Interviewer: This site mixes exposed hydrophobic side chains with acidic ones and stretches of strand backbone, so a binder has to cover greasy surface without stranding polar groups. The target is a HicB-like antitoxin domain protein from Pseudomonadota, and the binder is a nanobody, numbered sequentially rather than by an antibody scheme.

The target sequence is: MKYLIAIDPGTDDTAFGVVVPDLPGCFSAGDTVEEAIDNAHEAAKLWLETVIDDGGTVPSASPFSALQIKDDYKGWIWAVINVDLSDYPTKQSAY

The starting nanobody is: EVQLLESGGGEVQPGGSLRLSCAASGFTLSSYFMSWYRQAPGKQREWVSTILFSGHTLYAESVKGRFTISRDNAKNTLYLQMSSLRAEDTAVYYCARQPSRGGLDFLAGNAVWGQGTLVTVKP

In silico complex, binder last:
């Protein structure tokens, strides 16, 4: 499943902050942009695994055009992460 | 020791306002993403708002334009100003410390949570 992420570059002295707009409450950070993206991938994976464990529905990814119009992310860096849940233990794995 | 103590909850009429506070101890509040979550009876915990390191603020669509997150770094305190309250805003409100850097400790029981403060919007 692919999701867009928005990366807050902050200032020279701050870490990068990451928001996954389609996964409410999914955040990460990193000291470099590469670290921030890697951490966002792990955060999104864990967020989605929690939803699956709770019996919820995995959110659909929004198209970039729907996200780019939001003032919240003006001047931020956009990237795409691919979250692979095929390794995640399911209830059939548990028995 | 790290603690988060919420206050300011109570009963309010529809259209009313409340200001929630979250006093932080044991860490510097501005070194973390700080969030408000809420949980209504019988529902899953729902993200409400976050303030990032830079001071940038984000809101769930259901509260955008009605709620304002802020922090006072001198008092090490996080706030949520709520206005135009509706019955669907009735919930226990929690503040949460998100990961500092590169951390995955926010997700599913890894974040630091307060005890919560109840907000009731009368029907």
């Amino acid at each position: 499943m692919k999701y867009l992420i928005a990366i807050d570059p902050g200032t020279d002295d701050t870490a990068f902050g990451v928001v996954v707009p389609d996964l409410p409450g999914c955040f990460s950070a990193g000291d470099t942009v590469e670290e921030a993206i890697d951490n966002a991938h792990e955060a999104a994976k864990l967020w989605l695994e929690t939803v699956i464990d709770d019996g919820g529905t995995v959110p659909s990814a929004s198209p970039f055009s729907a996200l780019q119009i939001k003032d919240d992310y003006k001047g931020w860096i956009w990237a795409v992460i691919n979250v692979d849940l095929s390794d995640y233990p399911t209830k059939q794995s548990a028995y | 020791e790290v603690q988060l103590l919420e206050s300011g909850g109570g009963e309010v009429q529809p259209g009313g306002s409340l200001r929630l506070s979250c006093a932080a101890s044991g860490f510097t509040l501005s070194s973390y993403f700080m969030s408000w979550y809420r949980q209504a009876p019988g529902k899953q915990r729902e993200w409400v708002s976050t303030i990032l390191f830079s001071g940038h603020t984000l809101y769930a669509e259901s509260v955008k334009g009605r709620f304002t997150i802020s922090r006072d770094n001198a008092k090490n305190t996080l706030y949520l100003q709520m206005s135009s309250l509706r019955a669907e805003d009735t919930a226990v409100y929690y503040c949460a410390r998100q990961p500092s850097r590169g951390g995955l400790d926010f997700l599913a029981g890894n974040a630091v949570w307060g005890q919560g403060t109840l907000v009731t919007v009368k029907p």

How do they meet?

Designer: Every structure and outcome here is computed, and nothing is measured. The nanobody's framework, CDR1 and CDR2 gather around target F27, with CDR2 extending to target D8 and W76. CDR3 reaches target D31 and the helix bearing E42, L46 and W47. This design is our first template, meaning the best so far, on which each step is made.

Interviewer: What does F33L/G102L do?

Designer: Predicted binding is about the same, so the template stays. In CDR1, F33 rests against target G17 and F27, whereas leucine only grazes F27 and S28. In CDR3, position 102 has only faint contact either way. The pose shifts, with no net benefit.

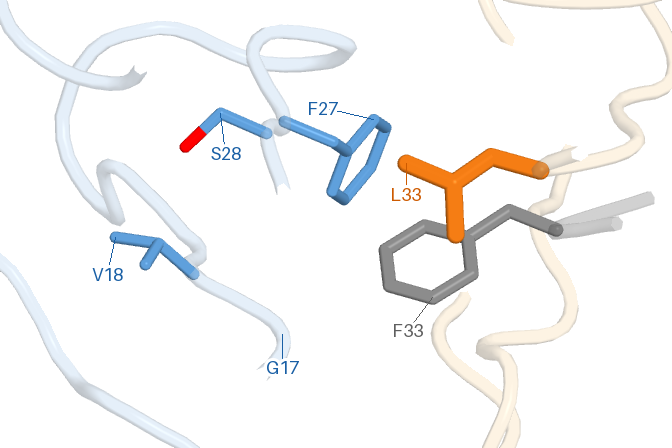
F33L is shown with target G17, V18, F27 and S28, with the old side chain gray, the new one orange and the target's residues blue. Each close-up shows one of several predicted models, with close polar atoms joined by dashes; only those that persist from model to model count as bonds in the text.

Interviewer: And Q98M, in CDR3?

Designer: It is expected to neither help nor hurt, and is not kept. Glutamine only brushes target G25 and F27, and methionine finds no lasting contact, so there seems little at stake.

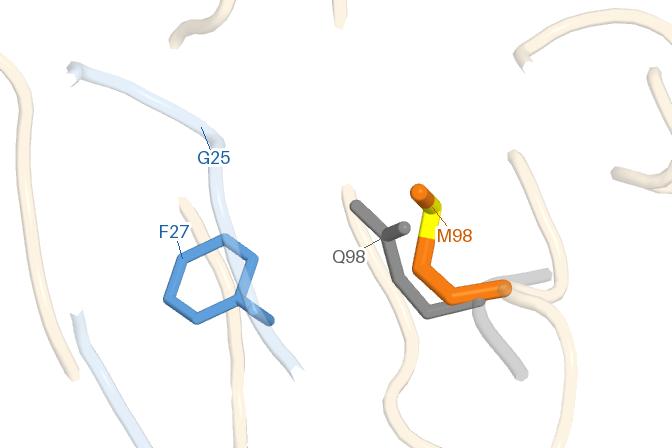
Q98M is shown with target G25 and F27.

Interviewer: What about L58F/G103P?

Designer: This pair is predicted to bind more tightly and becomes the template. In CDR2, L58 meets target V19 and D72, while the broader phenylalanine also reaches the aromatic F27, Y73 and W76. In CDR3, G103 hardly reaches the target helix, but proline sits against its N39, E42 and A43. Binder L104 gains a backbone hydrogen bond to target F27, though binder H56 loses its bond to target D72. Aromatic packing and a stiffer loop may both contribute, and this step cannot separate them.

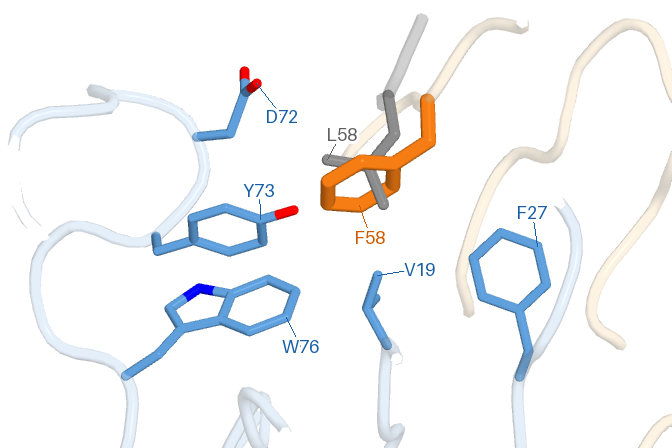
L58F is shown with target V19, F27, D72, Y73 and W76.

Interviewer: How does H56S/F106N fare?

Designer: It is about as likely to bind, by the model, so the template stands. Serine in CDR2 retains only a trace of histidine's contact with target W76, and asparagine in CDR3 gives up phenylalanine's contact with target W47. Both contacts appear dispensable.

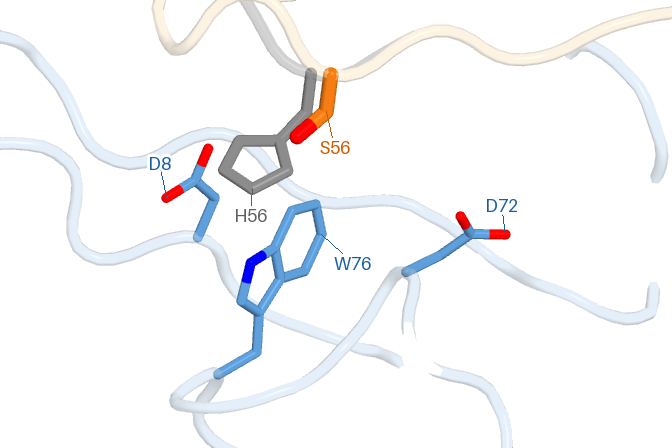
H56S is shown with target D8, D72 and W76.

Interviewer: What happens with F53W/P103G?

Designer: It is predicted to weaken binding and is dropped. Tryptophan in CDR2 keeps target A15 and A29 and trades T14 for F16. Glycine surrenders proline's hold on the target helix, and the backbone bond from binder L104 to target F27 disappears. Losing proline is a plausible cause, though tryptophan may share the blame.

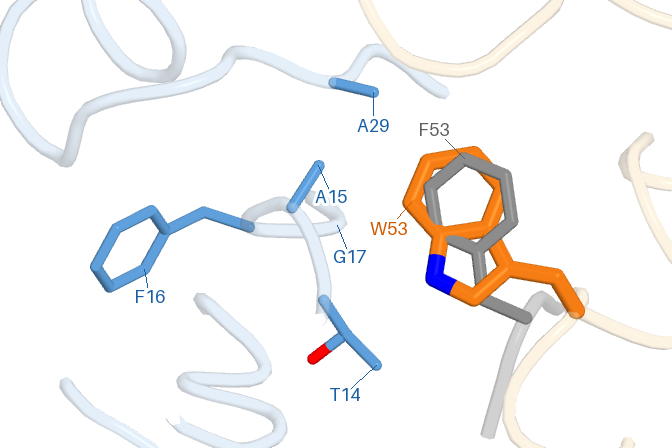
F53W is shown with target T14, A15, F16, G17 and A29.

Interviewer: And T50F/L104Y?

Designer: That design is predicted to bind more weakly, so it is set aside. Binder position 50 still touches target F27, and Y104 adds target A29 to leucine's contacts. However, binder L52 loses target F27, and binder F53 loses target A29. The added bulk may displace these CDR2 residues.

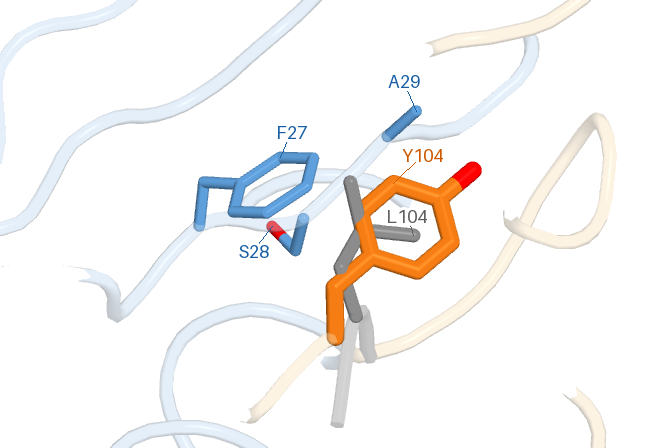
L104Y is shown with target F27, S28 and A29.

Interviewer: Where does F58I/G102Y lead?

Designer: It is expected to hurt, and the template stays. Isoleucine keeps target V19 and F27 but lacks the ring's reach to D72, Y73 and W76. Binder G102 has a backbone hydrogen bond to target A29 in this template, whereas tyrosine makes no stable contact, and the pose shifts. Either loss could account for the result.

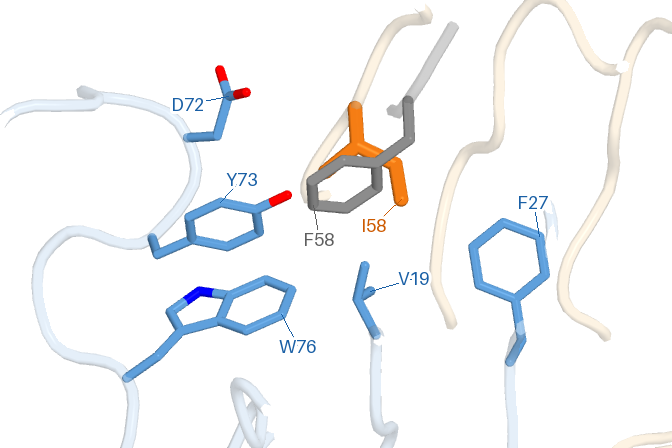
F58I is shown with target V19, F27, D72, Y73 and W76.

Interviewer: What of H56P/P103R?

Designer: By the model, it is less likely to bind, and neither swap is kept. Binder position 56 still meets target W76. Arginine stays against target E42 and A43, exchanging N39 for L46. The contacts explain little here, though moving proline into one loop and out of another could alter their shapes.

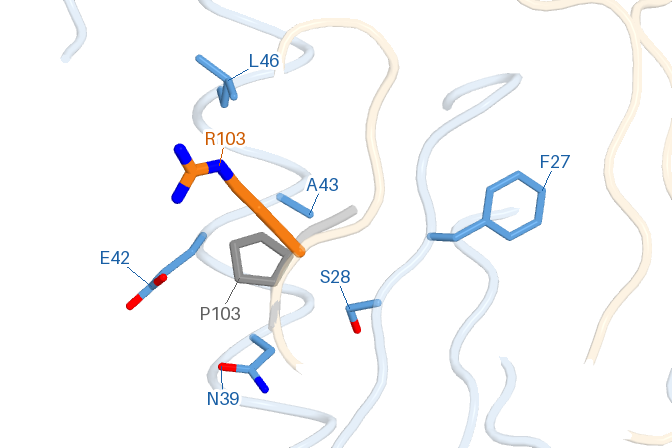
P103R is shown with target F27, S28, N39, E42, A43 and L46.

Interviewer: How about L52R/L107E?

Designer: Binding is predicted to weaken greatly, and the pair is discarded. In the template, binder L52 lies against target F27 and W76, and binder L107 against target T50. The variant cannot be placed reliably, so its contacts are unknown. Putting charges into largely nonpolar contacts is probably costly, since they must shed water to fit.

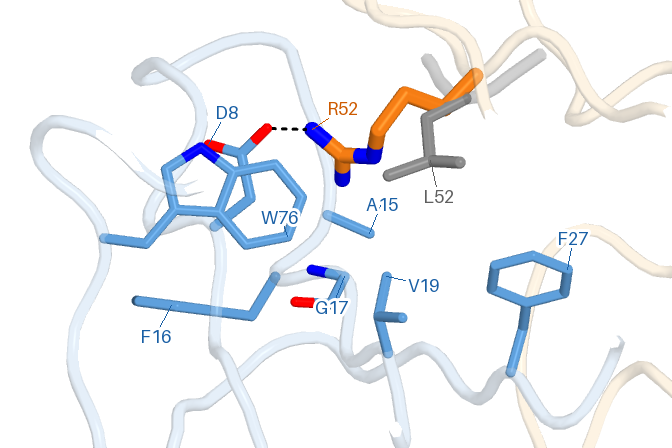
L52R is shown with target residues including D8, V19, F27 and W76.

Interviewer: What does L104F/D105P do in CDR3?

Designer: It is predicted to strengthen binding, and both swaps enter the template. F104 keeps the backbone bond to target F27 and the contacts with F27 and S28, then adds A29. Where D105 meets only target L46, proline also meets A43 and W47. A nonpolar ring plausibly suits that greasy helix face better than a carboxylate, but the credit belongs to the pair.

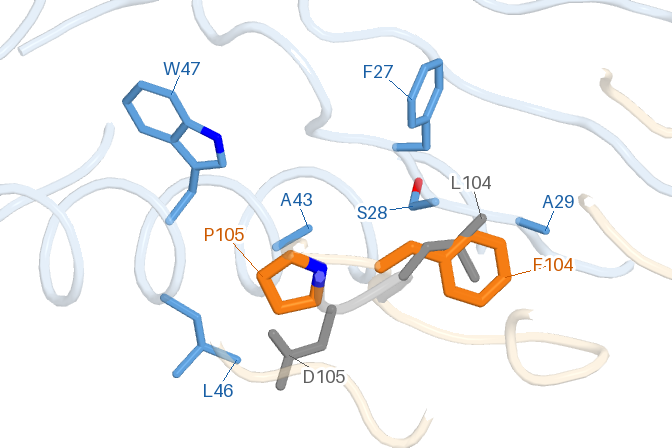
L104F/D105P is shown with target F27, S28, A29, A43, L46 and W47.

Interviewer: And T57A, in CDR2?

Designer: Predicted binding holds level, and the template keeps threonine. Neither side chain has a persistent contact with the target, which fits the lack of effect.

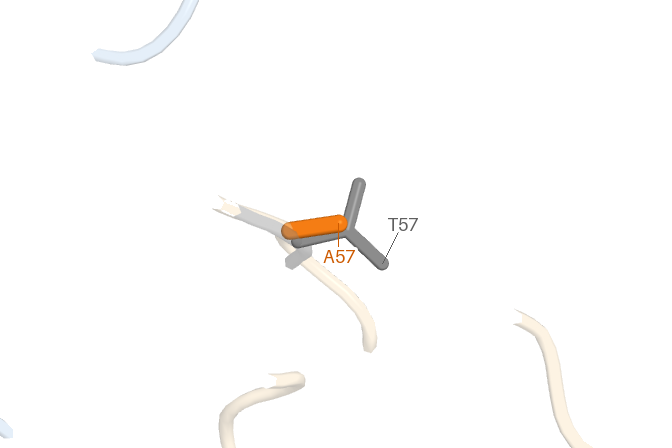
T57A is shown with no target residue near enough to draw.

Interviewer: What comes of F106G?

Designer: This swap is expected to help and is carried forward. By now the phenylalanine only skims target G25 and W47, and glycine just skims G25. Elsewhere, framework Q44 gains a hydrogen bond to target D54, while binder F53 loses target T14. The earlier asparagine, paired with H56S on another template, brings no gain, so glycine's backbone freedom may matter beyond simply removing the ring.

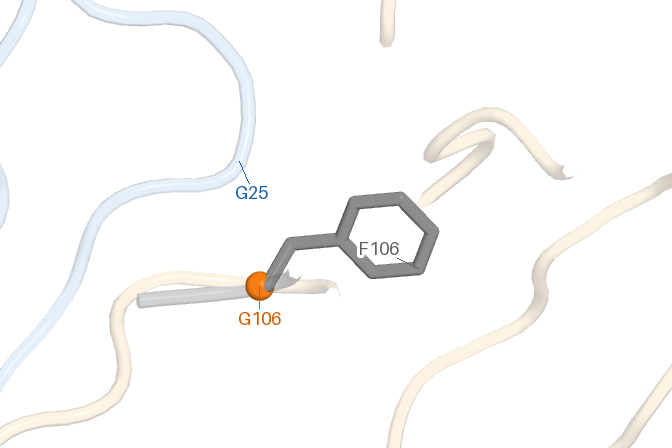
F106G is shown with target G25.

Interviewer: How does R101N/P105M compare?

Designer: It is far less likely to bind, by the model, so the template is unchanged. Binder R101 has a salt bridge with target D31, which asparagine replaces with hydrogen bonds to D31, E35 and N39. Methionine keeps target L46 and W47 but trades A43 for T50. Binder Q44 also loses its bond to target D54, and binder F104 loses target A29. The new bonds apparently cannot repay the loss of charge pairing, proline's rigidity, or both.

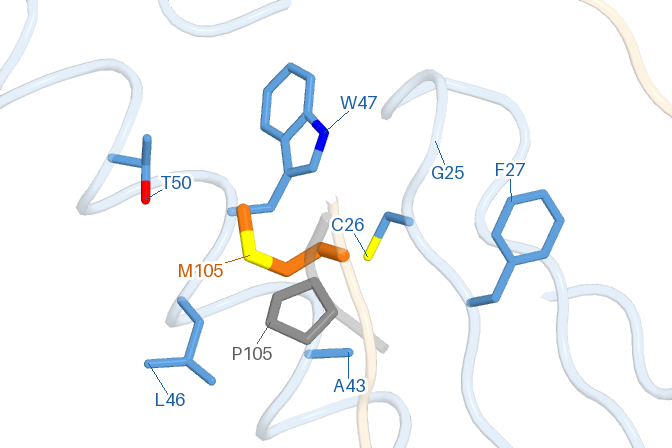
P105M is shown with target residues including A43, L46, W47 and T50.

Interviewer: What about F53M/G102S?

Designer: This one is predicted to bind much more weakly and is dropped. The F53 ring covers target A15 and A29, whereas methionine only brushes T14 and A15. Serine loses glycine's backbone bond to target A29, and binder F104 loses that residue too. Binder G106 gains a backbone bond to target G25, seemingly too little to offset the loosening around A29.

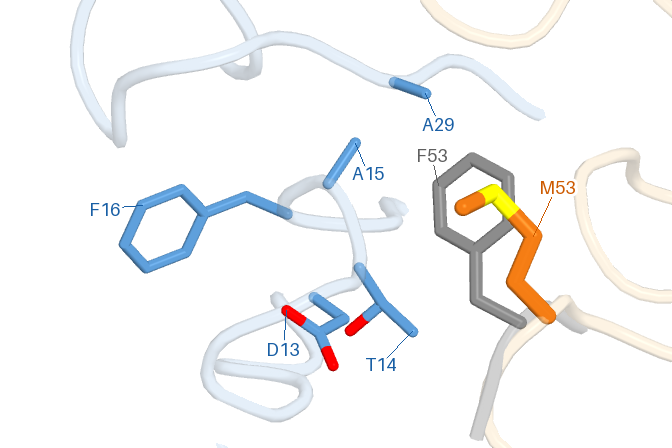
F53M is shown with target D13, T14, A15, F16 and A29.

Interviewer: And H56L/F58Y?

Designer: Together they are expected to hurt, so neither stays. Leucine meets target W76 as histidine does. Tyrosine keeps target V19, F27, Y73 and W76 but loses D72. Its hydroxyl may be awkward to accommodate, although so small a change in contacts does not settle the cause.

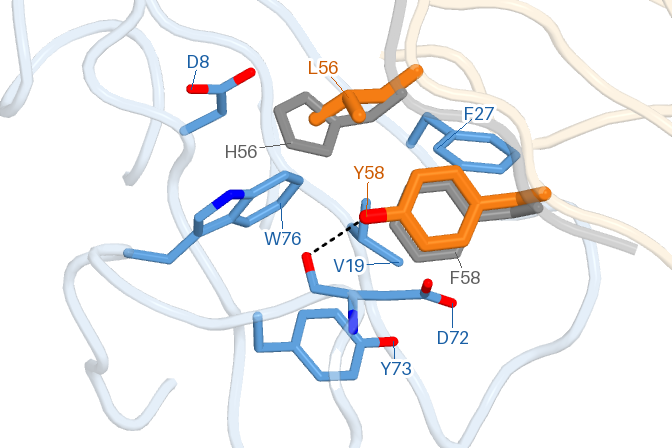
H56L/F58Y is shown with target D8, V19, F27, D72, Y73 and W76.

Interviewer: What does S54R/F104I give?

Designer: There is no clear change in predicted binding, and the template remains. In CDR2, arginine turns serine's hydrogen bond with target D8 into a salt bridge and also touches G10. Isoleucine keeps the backbone bond to target F27 but loses contact with A29. A gain and a loss may cancel, or both may be minor.

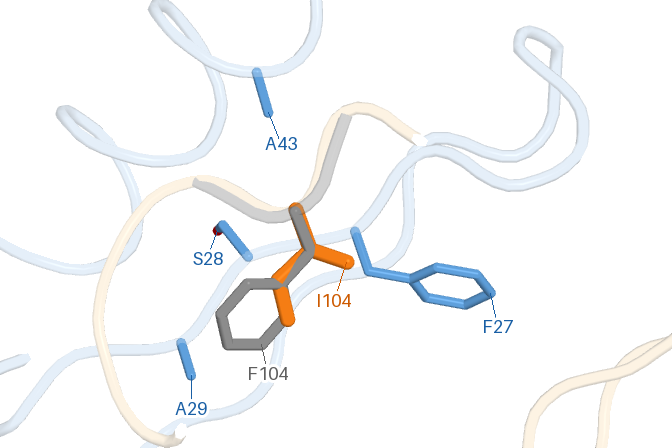
F104I is shown with target F27, S28, A29 and A43.

Interviewer: How about S100L/G102Y?

Designer: It is predicted to weaken binding sharply and is not adopted. Binder position 100 only grazes target A29 with either side chain. Tyrosine forfeits glycine's backbone bond to target A29, and the loop loosens around it: binder F104 loses its backbone bond to target F27, P103 loses target N39, and R101 fits less closely against target D31. This suggests there is little room for a side chain at 102.

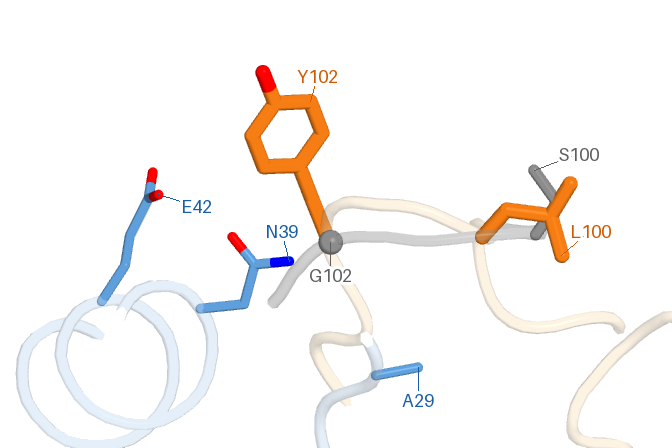
S100L/G102Y is shown with target A29, N39 and E42.

Interviewer: And T50L, in CDR2?

Designer: That swap alone is expected to hurt a great deal, so threonine stays. Leucine still touches target F27, but binder L52 loses that contact, just as it does with phenylalanine at 50. Binder P105 also loses target W47. Binder F53 regains target T14 and G106 bonds to target G25, without rescuing the design. A larger side chain here probably disturbs the fit around target F27.

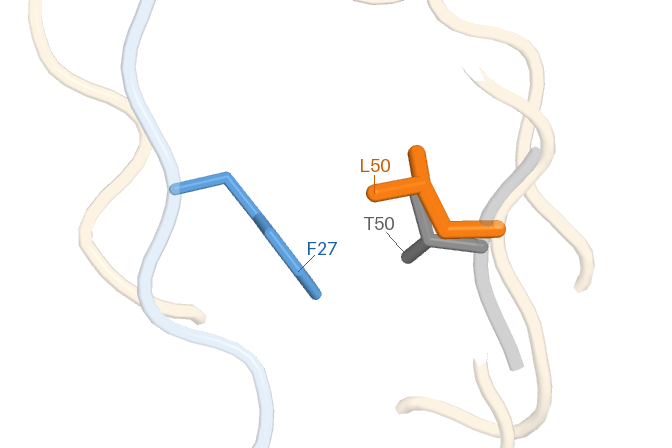
T50L is shown with target F27.

Interviewer: Which design comes out best overall?

Designer: The one carrying L58F/G103P/L104F/D105P/F106G. By the model, it is far more likely to bind than the start, and its interface is predicted with confidence.

Its sequence is: EVQLLESGGGEVQPGGSLRLSCAASGFTLSSYFMSWYRQAPGKQREWVSTILFSGHTFYAESVKGRFTISRDNAKNTLYLQMSSLRAEDTAVYYCARQPSRGPFPGLAGNAVWGQGTLVTVKP

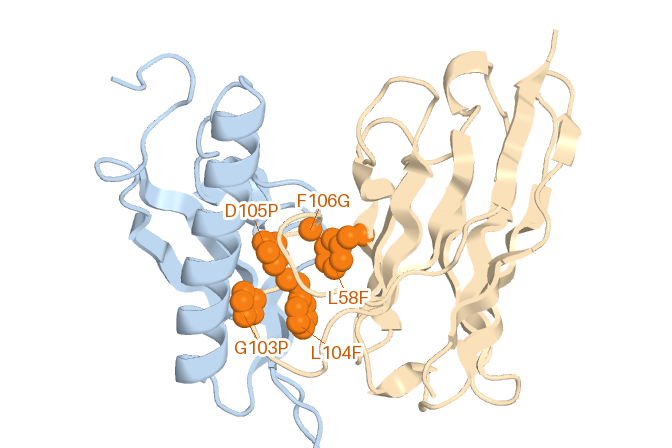
The whole final complex is shown with the target pale blue, the binder pale orange and the side chains that differ from the start as orange spheres.

Interviewer: So what does this target want from a binder?

Designer: The predictions favor a close, mostly nonpolar fit around target F27, supplied by binder F33, W47, T50, L52 and F58. Phenylalanine at 58 extends that fit to target Y73 and W76, and binder F53 covers target A15 and A29.

In CDR3, they favor arginine at 101 opposite target D31, glycine at 102 for the backbone bond to target A29, prolines at 103 and 105 against the helix, and glycine at 106. Binder position 104 bonds through its backbone and appears to accept more than one hydrophobic side chain, while 57 and 98 tolerate the swaps tried.

They argue against enlarging binder T50, putting charges at 52 and 107 together, removing the prolines, or replacing G102 once its backbone bond has formed. Of the predicted gains and losses, only those from F106G and T50L rest on single swaps, so the other preferences are inferred from pairs and their contacts.